# Reading the binder interface of a bacterial DUF4189 protein

The surface covered here is a patch of β-strands and adjoining loops on a bacterial DUF4189 domain-containing protein, mixing polar and charged side chains with aromatic rings and glycines. A 90-residue helical minibinder lies across it.

The target sequence is: MKKHLVVSLVALLATGCMSTQKDWSATGGSKSDGTVKLSYQHGLFESPTVSEEQAIRVASKRCQAWGYSSAEAFGGVTKNCNSPSANGCNSWLITKEYQCTGQLQQ

The binder starts as: SLVRLIRKLIRQGQFRGARHLLMYYRRENGEREVKRLLREVLRENPEFRRYMEEQVQAFQNGEAEFDEEYYSEREYRRFFRDAEEVLQQL

All structures and effects here come from computer prediction rather than measurement, so real binding may differ. Each mutant is built on the running best and compared with it, and every replacement is in the binder.

## The first two helices and the loop between them

What does Leu21Gln do in the second helix, where leucine rests against the target's Phe74 and Gln99? It is predicted to boost binding greatly and becomes the running best. Glutamine keeps both contacts and adds a hydrogen bond to Gln99, probably suiting this partly polar site better. The binder's Lys8 also gains contact with target Thr101.

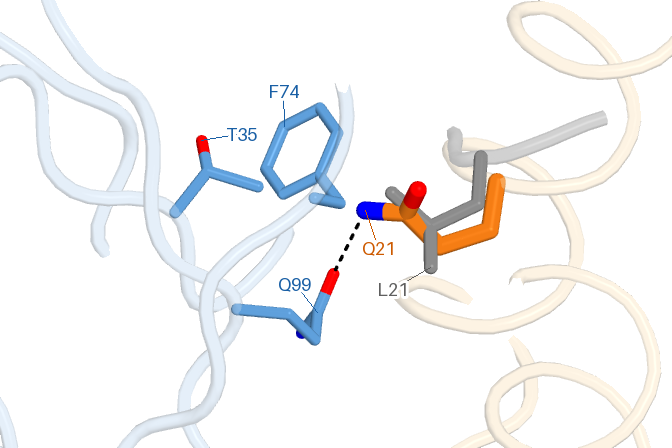
Leu21Gln beside target Thr35, Phe74 and Gln99, with the old side chain gray, the new one orange and target residues blue. Here and below, any dashes link polar atoms that lie close in one sampled model; the description keeps to bonds found in a majority of the models.

How do Arg4Gln and Gln14Glu fare together? Arg4 has no lasting target contact, while Gln14, in the loop, touches target Tyr68 and Thr101 and hydrogen-bonds to the backbone of Cys100 and Gly102. Predicted binding diminishes sharply, and the binder cannot be placed reliably. A charge at position 14 may be costly, but the two replacements cannot be separated.

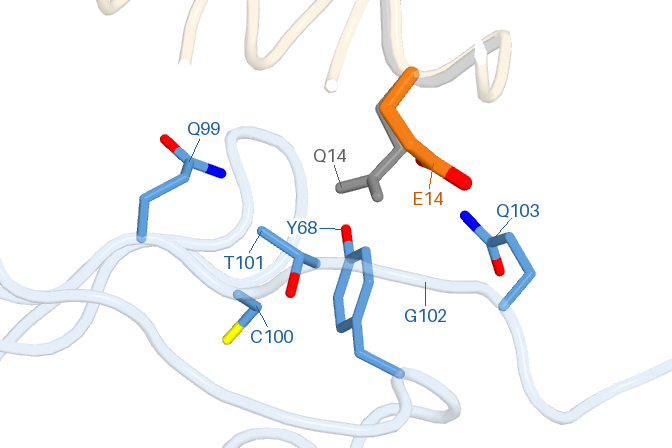
Gln14Glu, overlaid on the earlier pose, near target Tyr68 and Gln99 through Gln103.

What about Gln12Val, in the first helix, where glutamine hydrogen-bonds to the backbone of target Gly102? This mutant is predicted to diminish binding. Valine makes no consistent target contact, likely because it is short and has no polar tip.

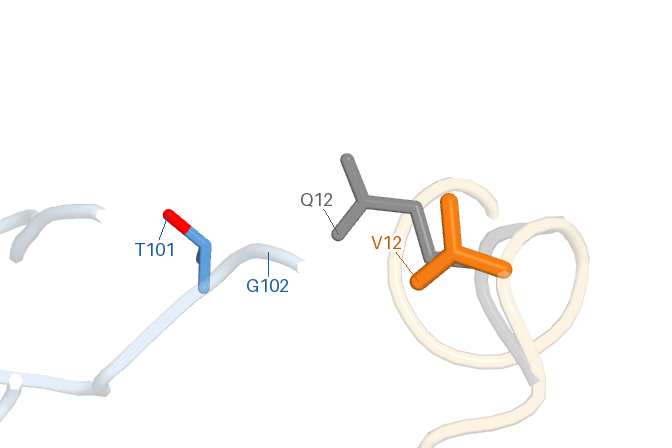
Gln12Val near target Thr101 and Gly102.

## The binder's later loop and the helix contacts

What happens with Glu69Ile? This loop glutamate forms a salt bridge with target Lys37 and a hydrogen bond to the backbone of Gly29. The expected effect is a large drop in binding. Isoleucine only grazes Gly29, and a branched, greasy side chain may be a poor match for this polar spot.

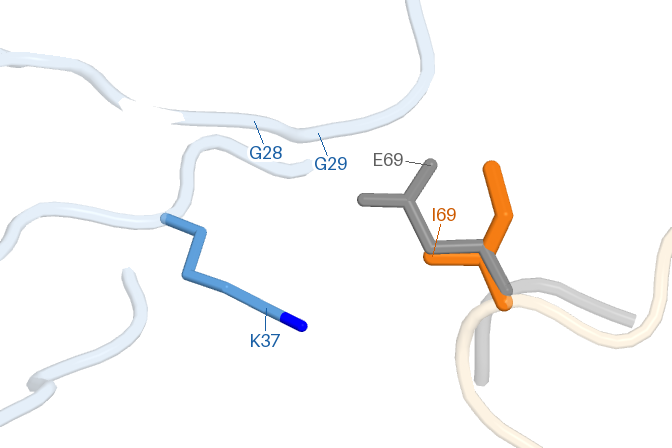
Glu69Ile near target Gly28, Gly29 and Lys37.

How does the pair Tyr24Phe and Tyr70Phe behave? Tyr24, in the second helix, lies on target Phe74 and Gly75; Tyr70, in the loop, meets Gly29, Thr35 and Lys37 and hydrogen-bonds to Thr35. Together they are predicted to diminish binding. Both rings keep their packing, and Phe70 also reaches Glu97, but the Thr35 hydrogen bond disappears. That loss is a plausible cause, though this mutant does not isolate it.

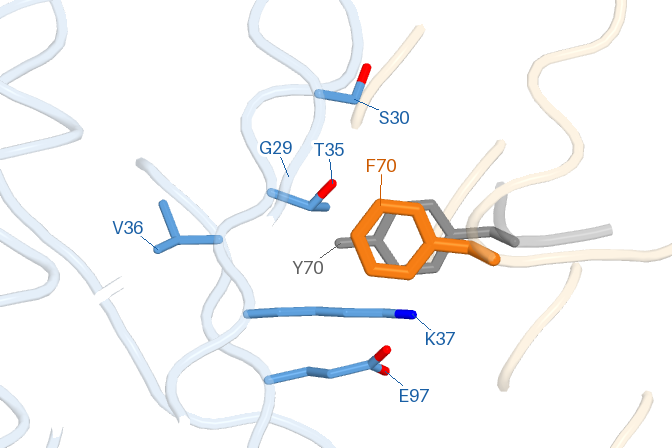
Tyr70Phe near target Gly29, Thr35, Lys37 and Glu97.

What does Leu9Phe do in the first helix, where leucine leans on target Gln99? It is predicted to diminish binding severely, and no dependable pose emerges. The site may need leucine's particular shape.

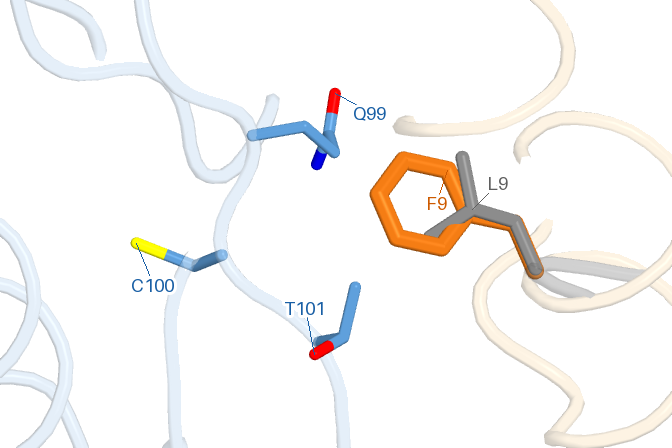
Leu9Phe, overlaid on the earlier pose, near target Gln99, Cys100 and Thr101.

And Gln14Tyr, at the glutamine that touches target Tyr68 and Thr101 and bonds to the nearby backbone? Modelled binding falls steeply, with the binder's placement left uncertain. A large, rigid ring may not fit this space.

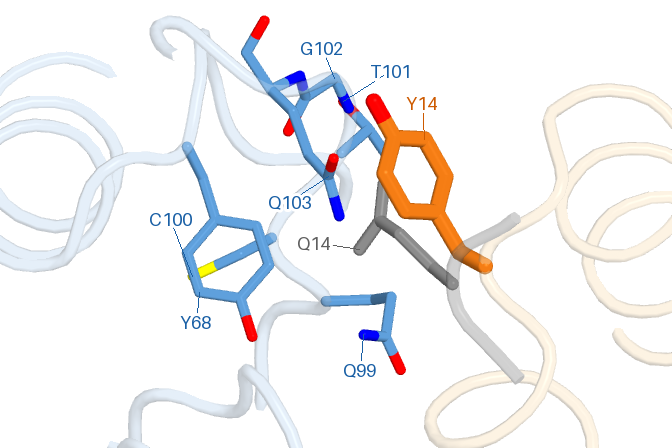
Gln14Tyr near target Tyr68 and Gln99 through Gln103.

What comes of Tyr51Phe with Asp67Asn? Tyr51, in the fourth helix, has no regular target contact, and Asp67, in the loop, just brushes target Ser30. The pair is predicted to boost binding, so both join the running best. Neither position gains a contact, and the binder's Arg16 loses its packing against target Asp33, leaving the gain unexplained. Removing a negative charge near Asp33 could help, but neither replacement is tested alone.

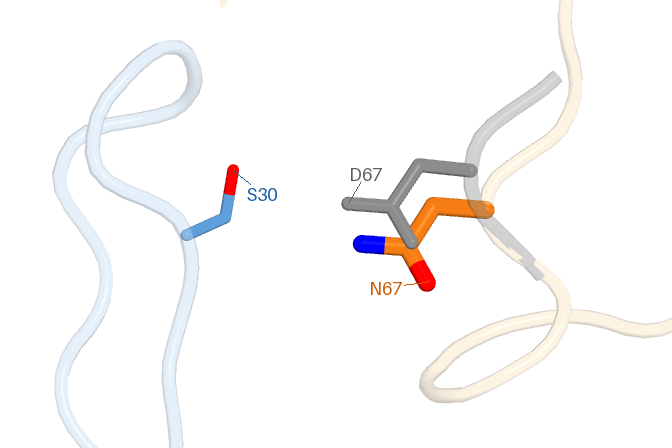
Asp67Asn near target Ser30.

## The target's tail and the Thr35 strand

How does Gln12Glu affect the position that bonds to the backbone of target Gly102? Predicted binding stays about level, and the running best is unchanged. Glutamate keeps the hydrogen bond, suggesting that reach and a polar tip matter more here than charge.

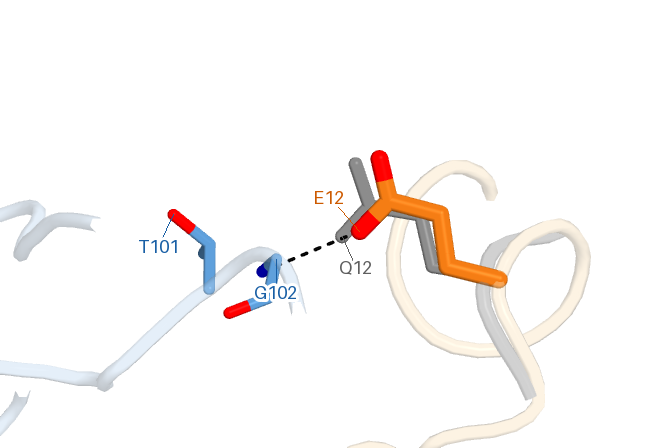
Gln12Glu near target Thr101 and Gly102.

What follows from Tyr70Gln, where tyrosine lies against target Gly29 and Lys37 and hydrogen-bonds to Thr35? It is predicted to diminish binding. Glutamine only skims those residues and Glu97, and the binder's His20 loses its hydrogen bond to target Asp33. Tyrosine's broad ring and hydroxyl probably work together here.

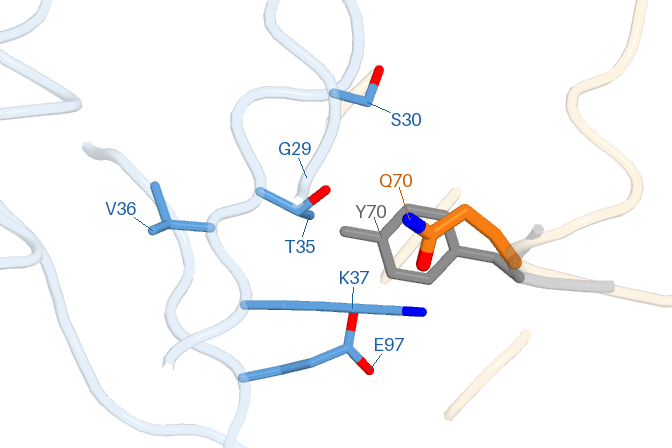
Tyr70Gln near target Gly29, Thr35, Lys37 and Glu97.

What does Gln14Leu make of the site where glutamine meets target Tyr68 and Thr101 and bonds to the backbone of Cys100 and Gly102? The prediction is a boost in binding, and this mutant becomes the running best. Leucine gives up the hydrogen bonds but nestles against Tyr68, Thr101, Gly102 and Gln103. Close packing by a medium-sized, uncharged side chain apparently outweighs them.

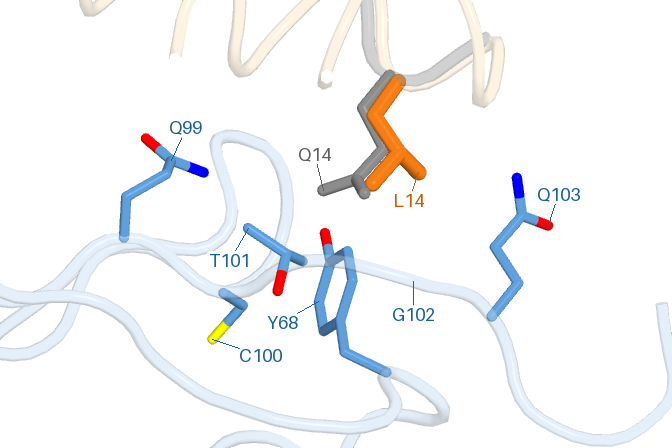
Gln14Leu near target Tyr68 and Gln99 through Gln103.

## The Phe74 and Gln99 patch and its surroundings

What does Tyr24Phe do alone, at the ring lying on target Phe74 and Gly75? Binding is predicted to hold steady, and the running best keeps tyrosine. Phenylalanine makes the same contacts, so the hydroxyl seems dispensable. That points to Tyr70Phe in the earlier pair, although the background has since changed.

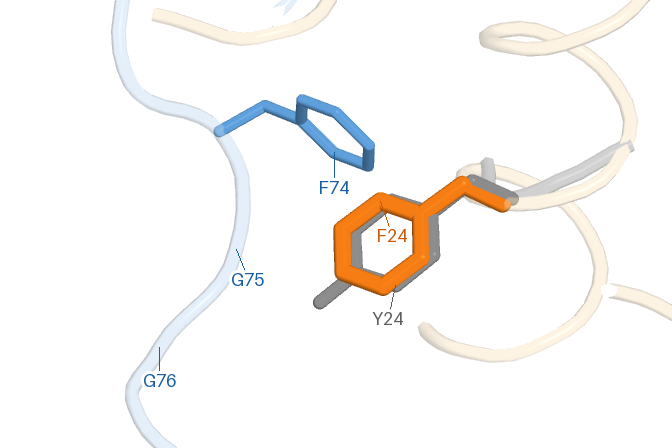
Tyr24Phe near target Phe74, Gly75 and Gly76.

How does Leu9Met play out, where leucine contacts target Gln99? It is predicted to diminish binding greatly. Methionine still touches Gln99, but the binder's Lys8 loses contact with target Thr101. Together with the phenylalanine result, this suggests that leucine's branched shape helps seat the helix and that hydrophobicity alone is not enough.

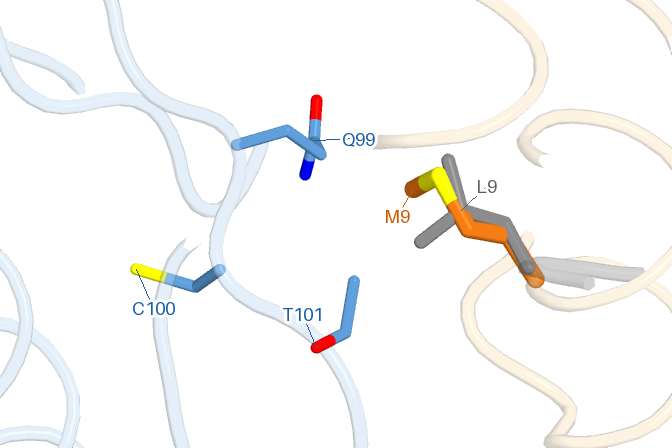
Leu9Met near target Gln99, Cys100 and Thr101.

What about Glu69Arg, which reverses the charge paired with target Lys37? Little change in binding is expected, and the running best stays. Arginine makes only glancing contact with Lys37, so the salt bridge looks optional in this background. Given the isoleucine result, the loop may simply prefer a flexible, polar side chain.

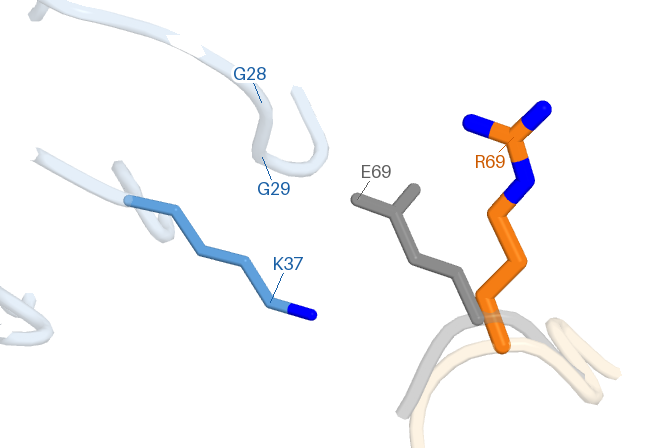
Glu69Arg near target Gly28, Gly29 and Lys37.

How do Leu14Phe and Gln21His act together? Leu14 sits against target Tyr68 and Thr101 through Gln103, while Gln21 touches Phe74 and hydrogen-bonds to Gln99. Computed binding diminishes sharply, and the complex has no trustworthy arrangement. Crowding at position 14 would echo the tyrosine result, but histidine could be responsible too.

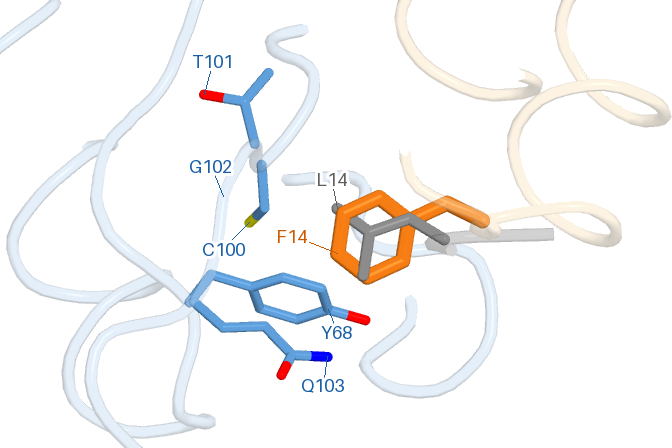
Leu14Phe near target Tyr68 and Cys100 through Gln103.

What happens with Gln12His? Gln12 now hydrogen-bonds to the backbone of target Gly102 and, through its own backbone, to Gln103. The replacement is predicted to diminish binding. Histidine scarcely reaches Gly102 and both bonds vanish, perhaps because its ring cannot position a polar atom as glutamine or glutamate can.

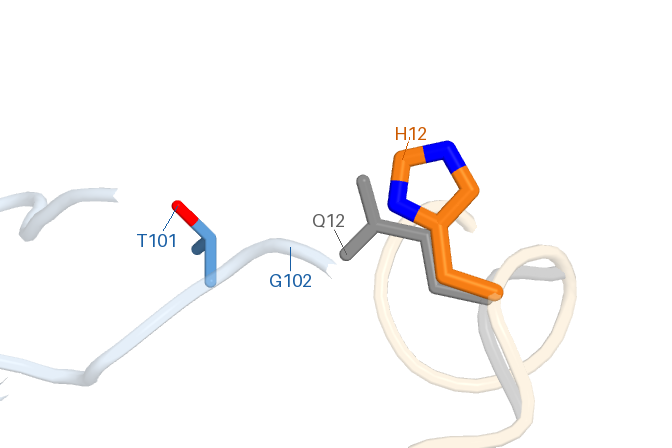
Gln12His near target Thr101 and Gly102.

What does Arg19Lys do in the second helix, where arginine forms a salt bridge with target Asp33? Predicted binding is essentially unchanged, and arginine stays. Lysine makes no persistent target contact, so this bridge may add little, possibly because the binder's Arg16 also pairs with Asp33.

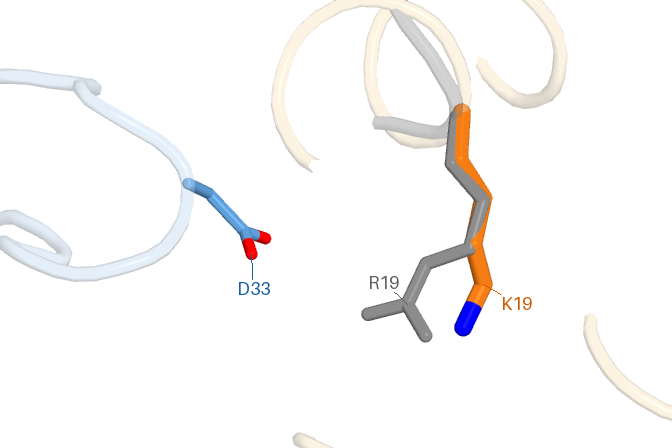
Arg19Lys near target Asp33.

## What this surface asks of a binder

The best design overall carries Gln14Leu, Leu21Gln, Tyr51Phe and Asp67Asn. It is predicted to bind far better than the start, with a confidently modelled interface.

Its sequence is: SLVRLIRKLIRQGLFRGARHQLMYYRRENGEREVKRLLREVLRENPEFRRFMEEQVQAFQNGEAEFNEEYYSEREYRRFFRDAEEVLQQL

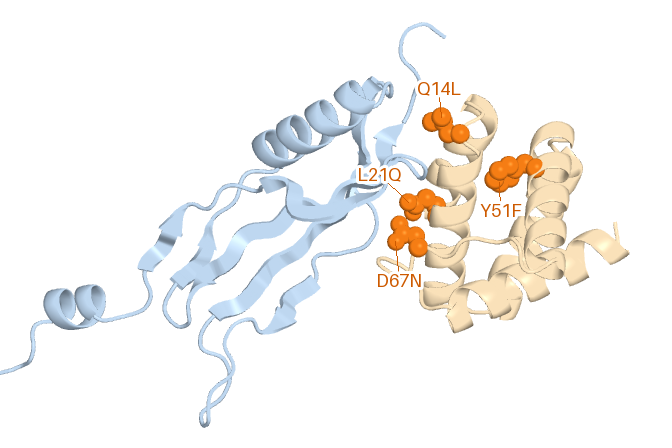
The final complex, with the target pale blue, the binder pale orange and side chains that differ from the start as orange spheres.

Against the target's Gln99, the predictions favor Leu9 for shape and Gln21 for packing plus a hydrogen bond. At the target's tail, they favor leucine at binder position 14 and glutamine or glutamate at 12, reaching the Gly102 backbone. They also favor tyrosine at 70, bonding to target Thr35, while either tyrosine or phenylalanine serves at 24, over target Phe74.

The binder's Lys8 pairs with target Glu72, and its Arg16 and His20 engage Asp33, though none of the three is varied here. The salt bridges from positions 19 and 69 appear expendable.

The predictions argue against phenylalanine or methionine at 9, valine or histidine at 12, aromatic rings at 14, isoleucine at 69, and glutamine or probably phenylalanine at 70.